The starting design was a 68-residue minibinder that laid two helices against the ribosomal processing cysteine protease Prp from Agathobacter.

Target sequence: MITVTIYQRCNNQHKEIIGYEMKGHAGYAESGFDIYCSAVSVLAITTANSLEQIAHVSIKEKESDGYLKIQITDEPNEASQILLQSMILGLKGILNDNGKKFLKVNFEEV

Starting binder sequence: MKTIKEFLKDLDKFKKLLFEPASEKIENIENSKDLSEEEKKLTISIVIRAAERHGRNFLKNYQERKKH

This is the structural model for those sequences.
């Protein structure tokens, strides 16, 4: 099971996405083969790099084996929210494409 | 609000930032010693579909921003 957690905060009656965490391993096939991990990683890595290079916000990144956490350390802007919402739609697309056994997306307010 | 030129520059940059990790993952899958050919095909197709959808989502969301 790959678990993605989206971190939100309320700002003047609007919710802002301020980070995300990806952890775990999809158990496809008997030997721990993970057919969704690469797709989830592509979305997460693209978004992290785009936050810096397109949205020009600073991020804090923590990465280890089977784990990635991204925190926006600047004030979020419009471009950052477009990038993060696009990632979430991509993750929901994986869920709808038979990924529901292997991927869970949670939302947490901080 | 960004100009058309700035929008196209952002879109081009996003495509590069998407293509690079997708290509790296596909190459690693192709070179895997632990996967059958059927497993490689399935996993690569999942990566490609996810990448294509992500690009369309970004473009759609970026265009909808322009309407507001």
């Amino acid at each position: 099971m790959i678990t993605v957690t989206i971190y939100q905060r309320c700002n003047n009656q609007h919710k802002e996405i301020i980070g995300y965490e990806m952890k775990g391993h999809a158990g496809y096939a008997e030997s721990g083969f993970d057919i969704y991990c690469s797709a989830v990683s592509v979305l997460a890595i693209t978004t992290a790099n785009s936050l810096e290079q397109i949205a020009h916000v600073s991020i804090k990144e923590k990465e280890s084996d089977g784990y990635l956490k991204i925190q926006i350390t600047d004030e979020p802007n419009e471009a950052s929210q477009i990038l993060l919402q696009s990632m979430i739609l991509g993750l929901k697309g994986i869920l709808n494409d038979n990924g529901k056994k292997f991927l869970k997306v949670n939302f947490e307010e901080v | 609000m960004k100009t058309i030129k700035e929008f196209l520059k952002d879109l081009d940059k996003f495509k590069k930032l998407l293509f690079e990790p997708a290509s790296e993952k596909i190459e690693n899958i192709e070179n895997s010693k632990d996967l059958s050919e059927e497993e490689k095909k399935l996993t690569i197709s999942i990566v490609i579909r996810a990448a294509e959808r992500h690009g369309r989502n970004f473009l759609k969301n970026y265009q909808e921003r322009k309407k507001h």

The first helix ran along the target's helical stretch from S38 to I54. The second reached from target F33 and I35 across to the surface between E78 and D97, forming salt bridges with both of those acids.

All structures and outcomes here were computed predictions, and none was measured in a laboratory. Each variant was made from the baseline, the best design so far, and its edits were kept only if it ranked higher. Edited positions always refer to the binder.

## Variant 1

The edits were D to V at position 10, P to S at position 21 and F to L at position 58. D10 had touched target I54, P21 target I45, and F58 target I82 and L83. The modelled interface deteriorated sharply. V10 kept its contact, but S21 and L58 only grazed the target, and binder L17 lost its backbone hydrogen bond to target T46. Thinner nonpolar packing on both helices was a likely cause.

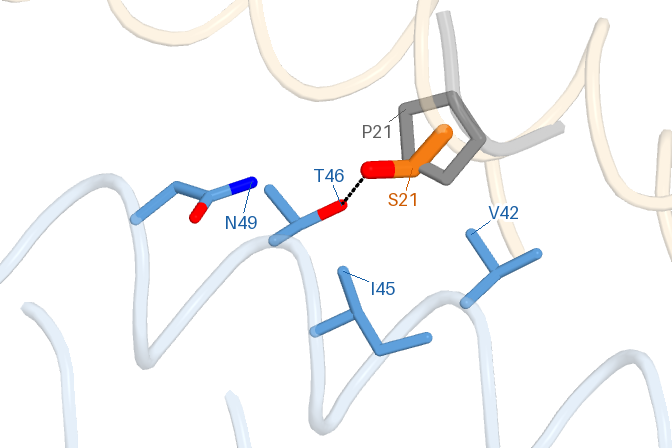
P to S at position 21, with the old side chain gray, the new one orange, and target V42, I45, T46 and N49 blue. Only one of the repeated predictions is pictured each time, with dashes for its possible hydrogen bonds; the text follows the consensus of the predictions, so the two can differ.

## Variant 2

P to V at position 21, beside target I45, came with I to Y at position 46, which lay on target I35 and Y36. This variant ranked lower. V21 added target V42 and Y46 kept the same partners, but binder L17, A22 and K25 lost contacts. The bulky tyrosine may have shifted the binder, though neither edit was isolated.

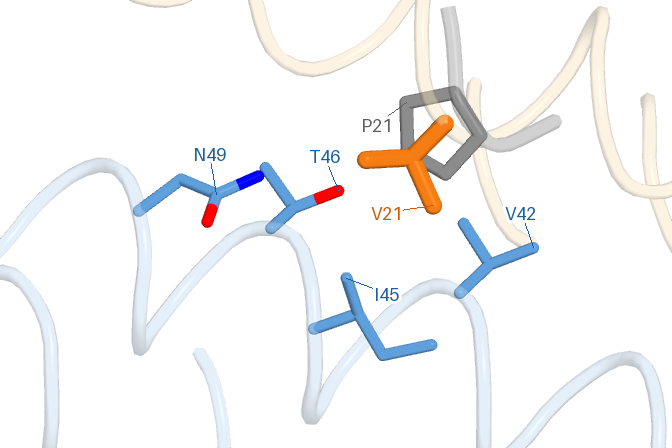
P to V at position 21, near target V42 and I45.

## Variant 3

This variant combined A to S at position 22, I to F at position 46 and F to R at position 58. A22 had met target V42, I46 target I35 and Y36, and F58 target I82 and L83. Computed binding fell steeply, and the binder could not be placed reliably. Putting a charged arginine on a nonpolar patch was one plausible cause.

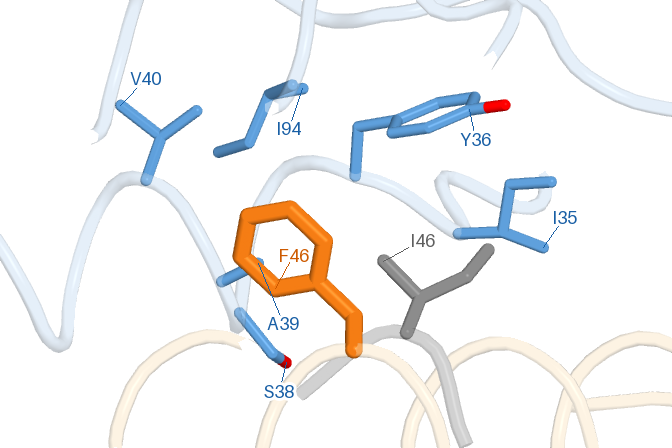
I to F at position 46, overlaid on the baseline pose near target I35 and Y36.

## Variant 4

The edits were K to L at position 13, R to Y at position 53 and R to A at position 65. K13 had hydrogen-bonded to the backbone of target Q53, while the arginines paired with target D97 and E78, respectively. Together they were predicted to be harmful. Packing contacts replaced all three polar links, with Y53 resting on target L89 and G93. New hydrogen bonds from binder H54 apparently could not make up for the lost salt bridges.

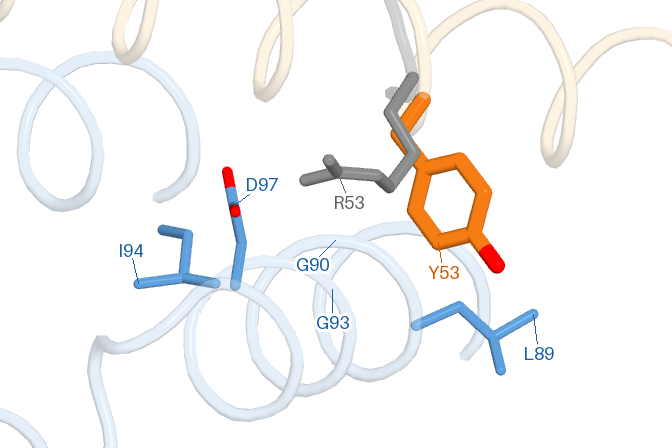
R to Y at position 53, near target L89, G93 and D97.

## Variant 5

D to E at position 10 was paired with Y to D at position 62. The old residues had rested on target I54 and I82, respectively. The design ranked far lower and had no dependable pose. Trading an aromatic ring for a charge beside an isoleucine may have cost more than lengthening an existing acid.

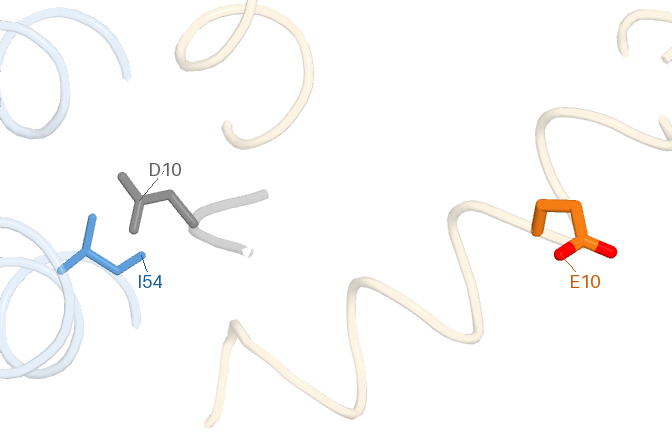
D to E at position 10, overlaid on the baseline pose beside target I54.

## Variant 6

Next came D to Y at position 10, L to I at position 35 and L to H at position 42, where the original residues touched target I54, F33 and I35, respectively. The modelled interface deteriorated badly. The binder's placement was too uncertain for contacts to explain why.

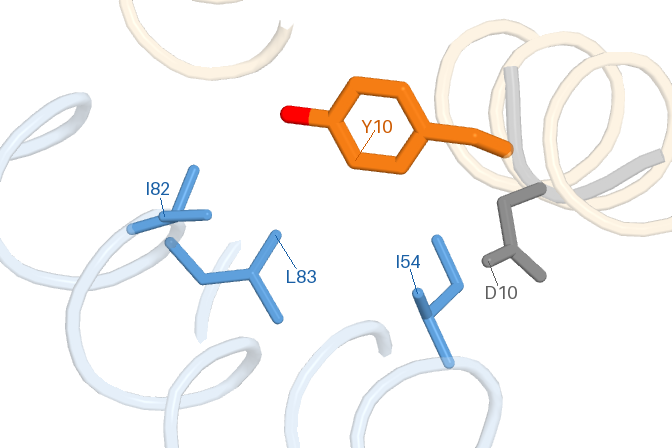
D to Y at position 10, overlaid on the baseline pose near target I54, I82 and L83.

## Variant 7

The edits were P to V at position 21, D to R at position 34 and A to V at position 50. P21 had touched target I45 and A50 target I94, while binder D34, in the loop, had no steady partner. Computed binding went up, and this became the baseline.

V21 added target V42, V50 added target A39 and L43, and R34 brushed target E30. Binder R53 gained a hydrogen bond to the backbone of target G93, while binder K13 and L17 lost theirs. Fuller nonpolar packing at position 50 was an attractive explanation, since V21 had also appeared in a lower-ranked variant, but no edit was tested alone.

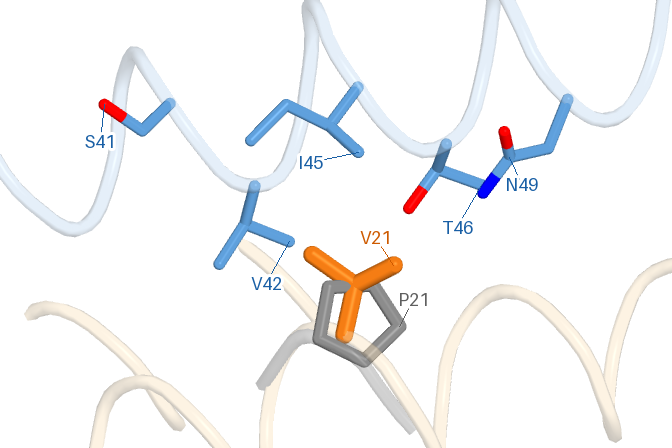
P to V at position 21, near target S41, V42 and I45.

## Variant 8

L to H at position 17 accompanied I to L at position 46. L17 had covered target N49, S50 and Q53, and I46 target I35 and Y36. The pair ranked lower. L46 added target A39, but H17 lost target S50, and neighboring binder K13 and A22 also shed contacts. The flat, polar ring probably fitted this surface less well than leucine.

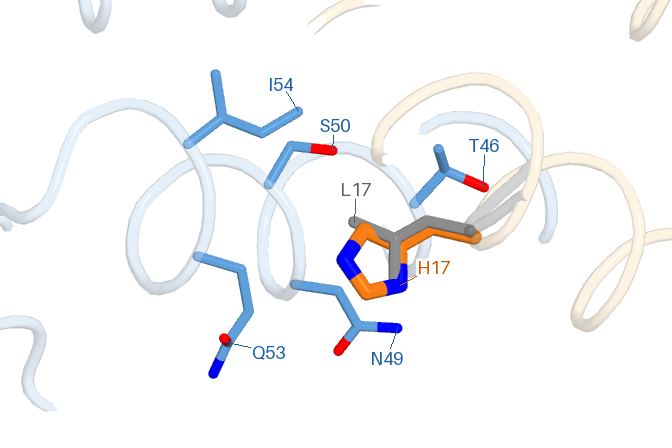
L to H at position 17, near target N49, S50 and Q53.

## Variant 9

L to I at position 42, next to target I35, was combined with H to L at position 54, which sat on target L43 and S86. The edits were predicted to be harmless, and the baseline stayed. I42 only skimmed its partner, whereas L54 kept both of its own and added target T46. Position 54 seemed not to need a polar ring, although opposing effects could have cancelled.

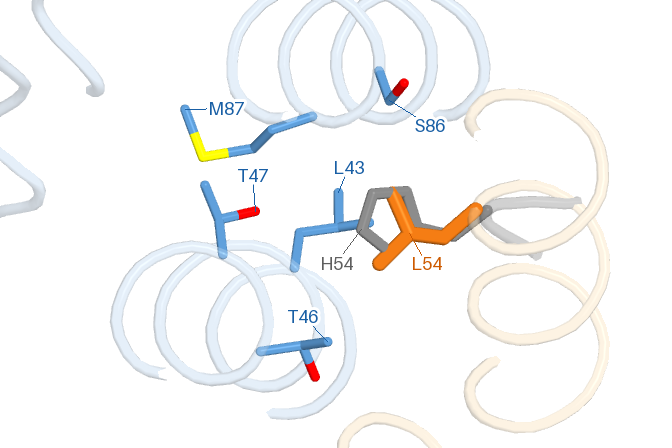
H to L at position 54, near target L43, T46 and S86.

## Variant 10

The edits were L to Q at position 42 and T to I at position 43. L42 had leaned on target I35, and T43 had lightly touched target F33 and I35. Computed binding went down. Both new residues met target I35, but contacts from binder L35 to target F33 and from binder I46 to target Y36 disappeared, suggesting a poorer fit around this nonpolar patch.

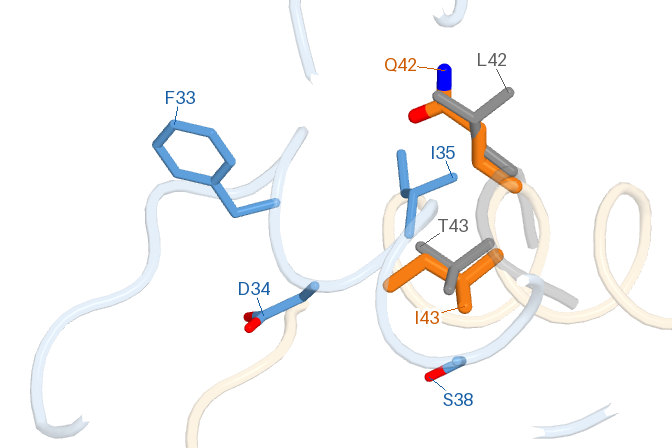
L to Q at position 42 and T to I at position 43, near target F33 and I35.

## Variant 11

K to V at position 2 came with N to V at position 61. K2 had grazed target I54, and N61 had hydrogen-bonded to target S86. The modelled interface improved, and both edits entered the baseline. V2 had no steady contact, while V61 nestled against target I82, Q85 and S86, and binder K13 regained its bond to the backbone of target Q53. Broader packing at position 61 probably outweighed the hydrogen bond it replaced, though position 2 may have contributed.

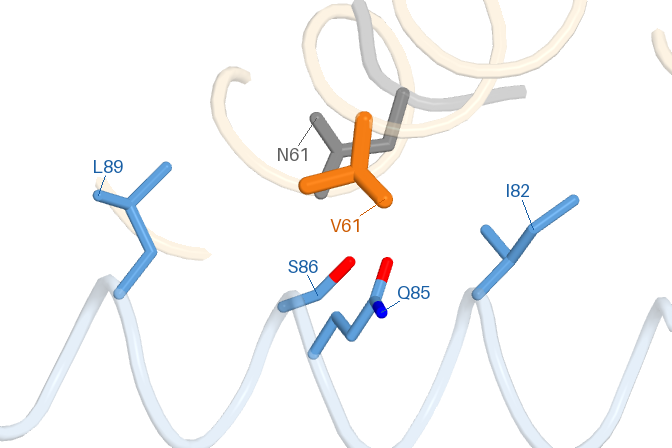
N to V at position 61, near target I82, Q85 and S86.

## Variant 12

I to M at position 4 and E to R at position 6 altered residues with no consistent target contact. The ranking hardly moved. M4 stayed clear, and R6 formed a hydrogen bond to the backbone of target I54. At the rim of the interface, competition from water may have left that bond worth little.

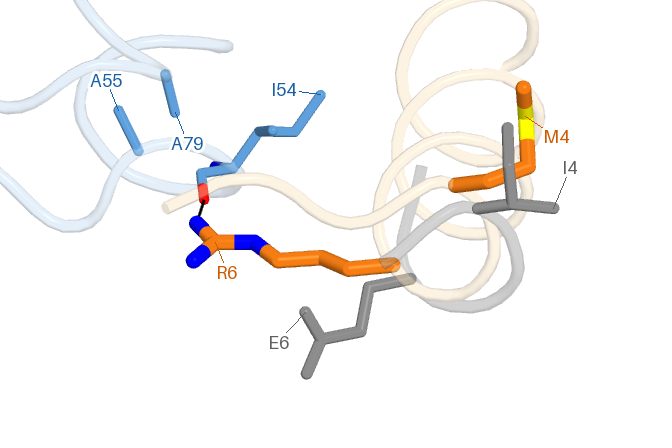
I to M at position 4 and E to R at position 6, with target I54, A55 and A79.

## Variant 13

The edits were L to A at position 42, S to A at position 45 and R to A at position 65. L42 had touched target I35, S45 had no regular partner, and R65 had engaged target E78, I82 and Q85. This set was predicted to be harmful. Neither A42 nor A45 held a contact, and A65 kept only target I82. Alanine's inability to supply the lost packing, salt bridge and hydrogen bond was the likely reason.

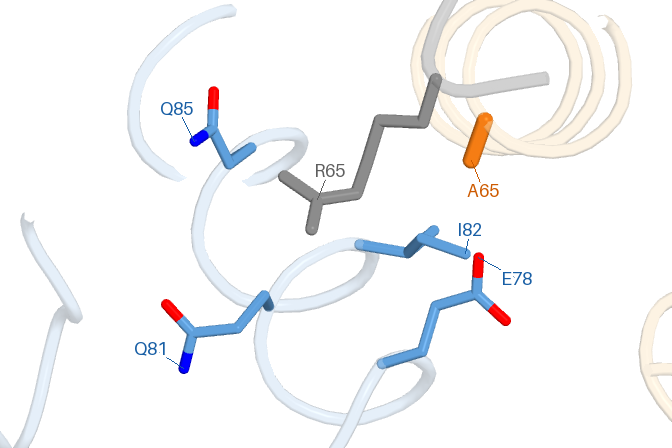
R to A at position 65, near target E78, I82 and Q85.

## Variant 14

This variant carried M to E at position 1, R to Y at position 34 and A to F at position 51. M1 had no steady contact, R34 lay against target Y28, and A51 brushed target V42. Computed binding was essentially unchanged. E1 grazed target E78, and neither new ring settled on the target, suggesting that these positions contributed little.

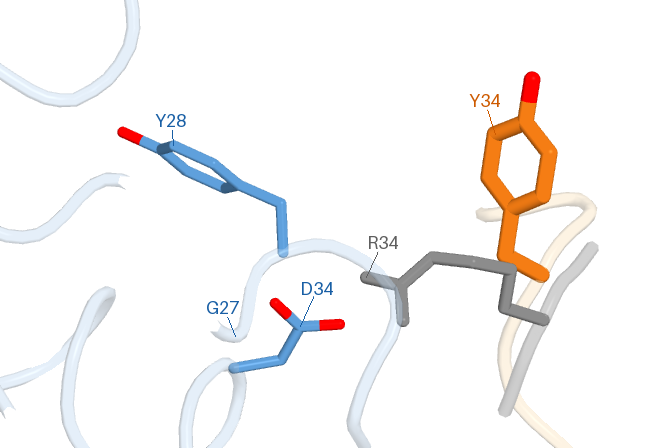
R to Y at position 34, with target G27, Y28 and D34.

## Variant 15

M to H at position 1, at the free terminus, joined K to L at position 13, where lysine had touched target Q53 and I54. The variant ranked about level with the baseline. H1 skimmed target E78, and L13 kept only target I54. The lysine's hydrogen bond thus looked dispensable, pointing to the arginine edits as the likelier trouble in variant 4.

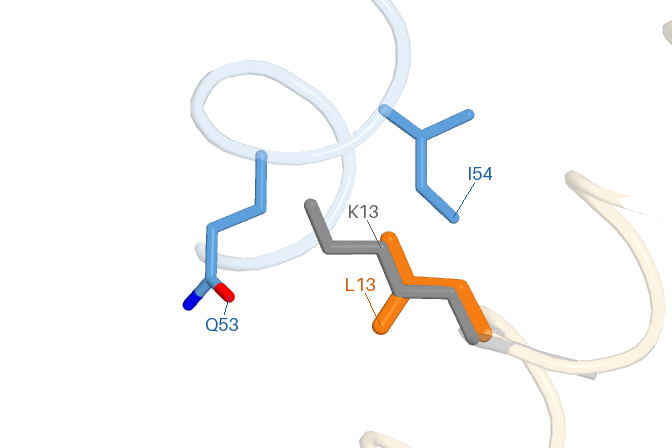
K to L at position 13, beside target Q53 and I54.

## Variant 16

The edits were F to E at position 14, R to A at position 49 and R to Y at position 53. F14 had sat among target T46, I54 and L83, and both arginines had formed salt bridges with target D97. Computed binding dropped sharply, leaving no trustworthy pose. A charge in a largely nonpolar site, the removal of both salt-bridge partners, or the two together could have been responsible.

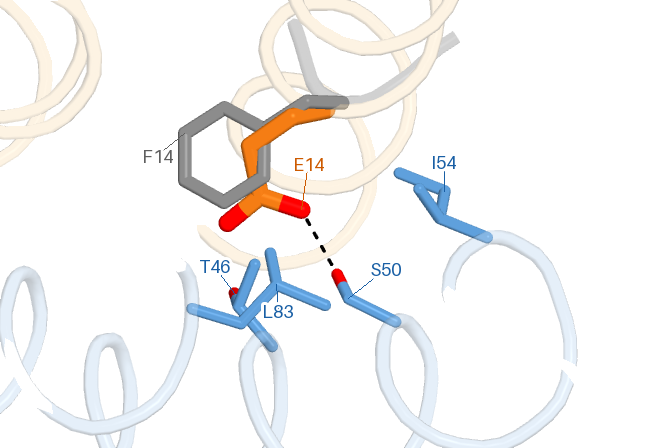
F to E at position 14, among target T46, S50, I54 and L83.

## Variant 17

K to S at position 13, beside target Q53 and I54, came with L to H at position 18, which rested on target T46. The design ranked much lower. S13 kept only target I54, and H18 still met target T46. The contacts did not explain so large a drop, but since losing K13 had been tolerated, burying a polar histidine was the stronger suspect.

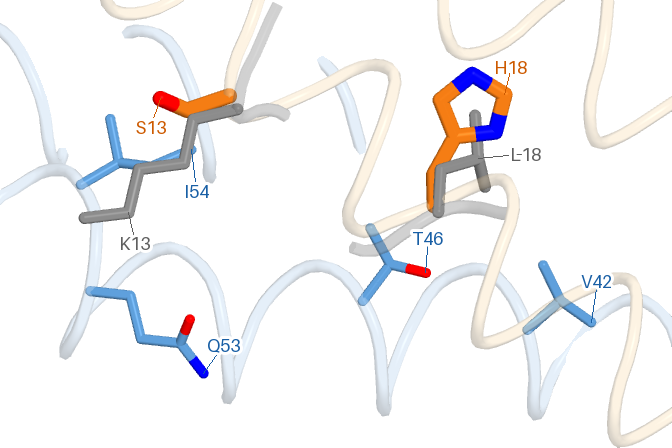
K to S at position 13 and L to H at position 18, near target T46, Q53 and I54.

## Variant 18

The edits were M to E at position 1, I to F at position 29 and L to F at position 42. M1 had no stable partner, I29 grazed target S38, and L42 lay on target I35. The modelled interface deteriorated severely. E1 stayed free and the rings pressed on the same target residues as their predecessors, but binder I46 lost target Y36 and binder V47 lost target S38. The added bulk may have propped the second helix away.

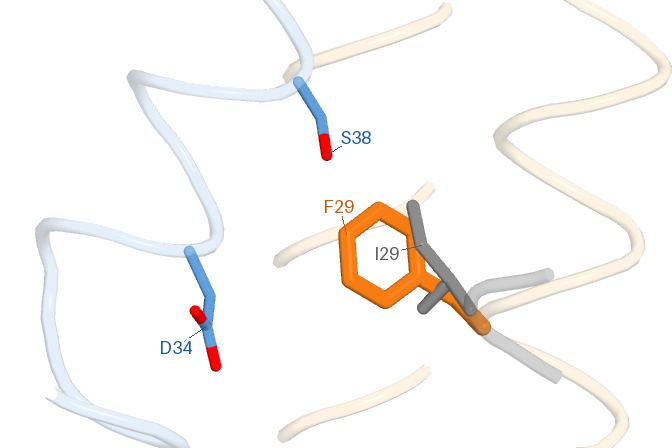
I to F at position 29, near target D34 and S38.

## The resulting design

Variant 11 was the best overall and ranked far higher than the start. It carried V21, R34 and V50 from variant 7, plus its own V2 and V61.

Final binder sequence: MVTIKEFLKDLDKFKKLLFEVASEKIENIENSKRLSEEEKKLTISIVIRVAERHGRNFLKVYQERKKH

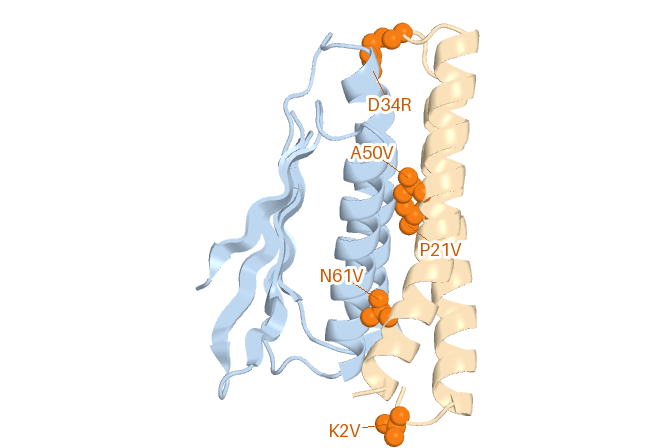
The final complex, with the target pale blue, the binder pale orange and the side chains that differ from the start as orange spheres.

The predictions favored a continuous, mostly nonpolar face across both binder helices, although grouped edits left each position's role an inference. On the first helix, that meant an aromatic F14 between target T46, I54 and L83, with aliphatic residues at 17, 18 and 21. On the second, it meant medium aliphatic residues at 42 and 46 against target I35, valine at 50 against target A39, L43 and I94, and F58, V61 and Y62 around target I82. Position 54 accepted histidine or leucine. Arginines at 49 and 53 complemented target D97, as did one at 65 for target E78.

The predictions disfavored variants that put charged or polar residues on the nonpolar face, removed those salt bridges, or placed large rings at binder positions 29, 42 or 46. Variants that shrank positions 42 or 58 also ranked lower, and extra contacts near the binder's N terminus brought no clear computed gain.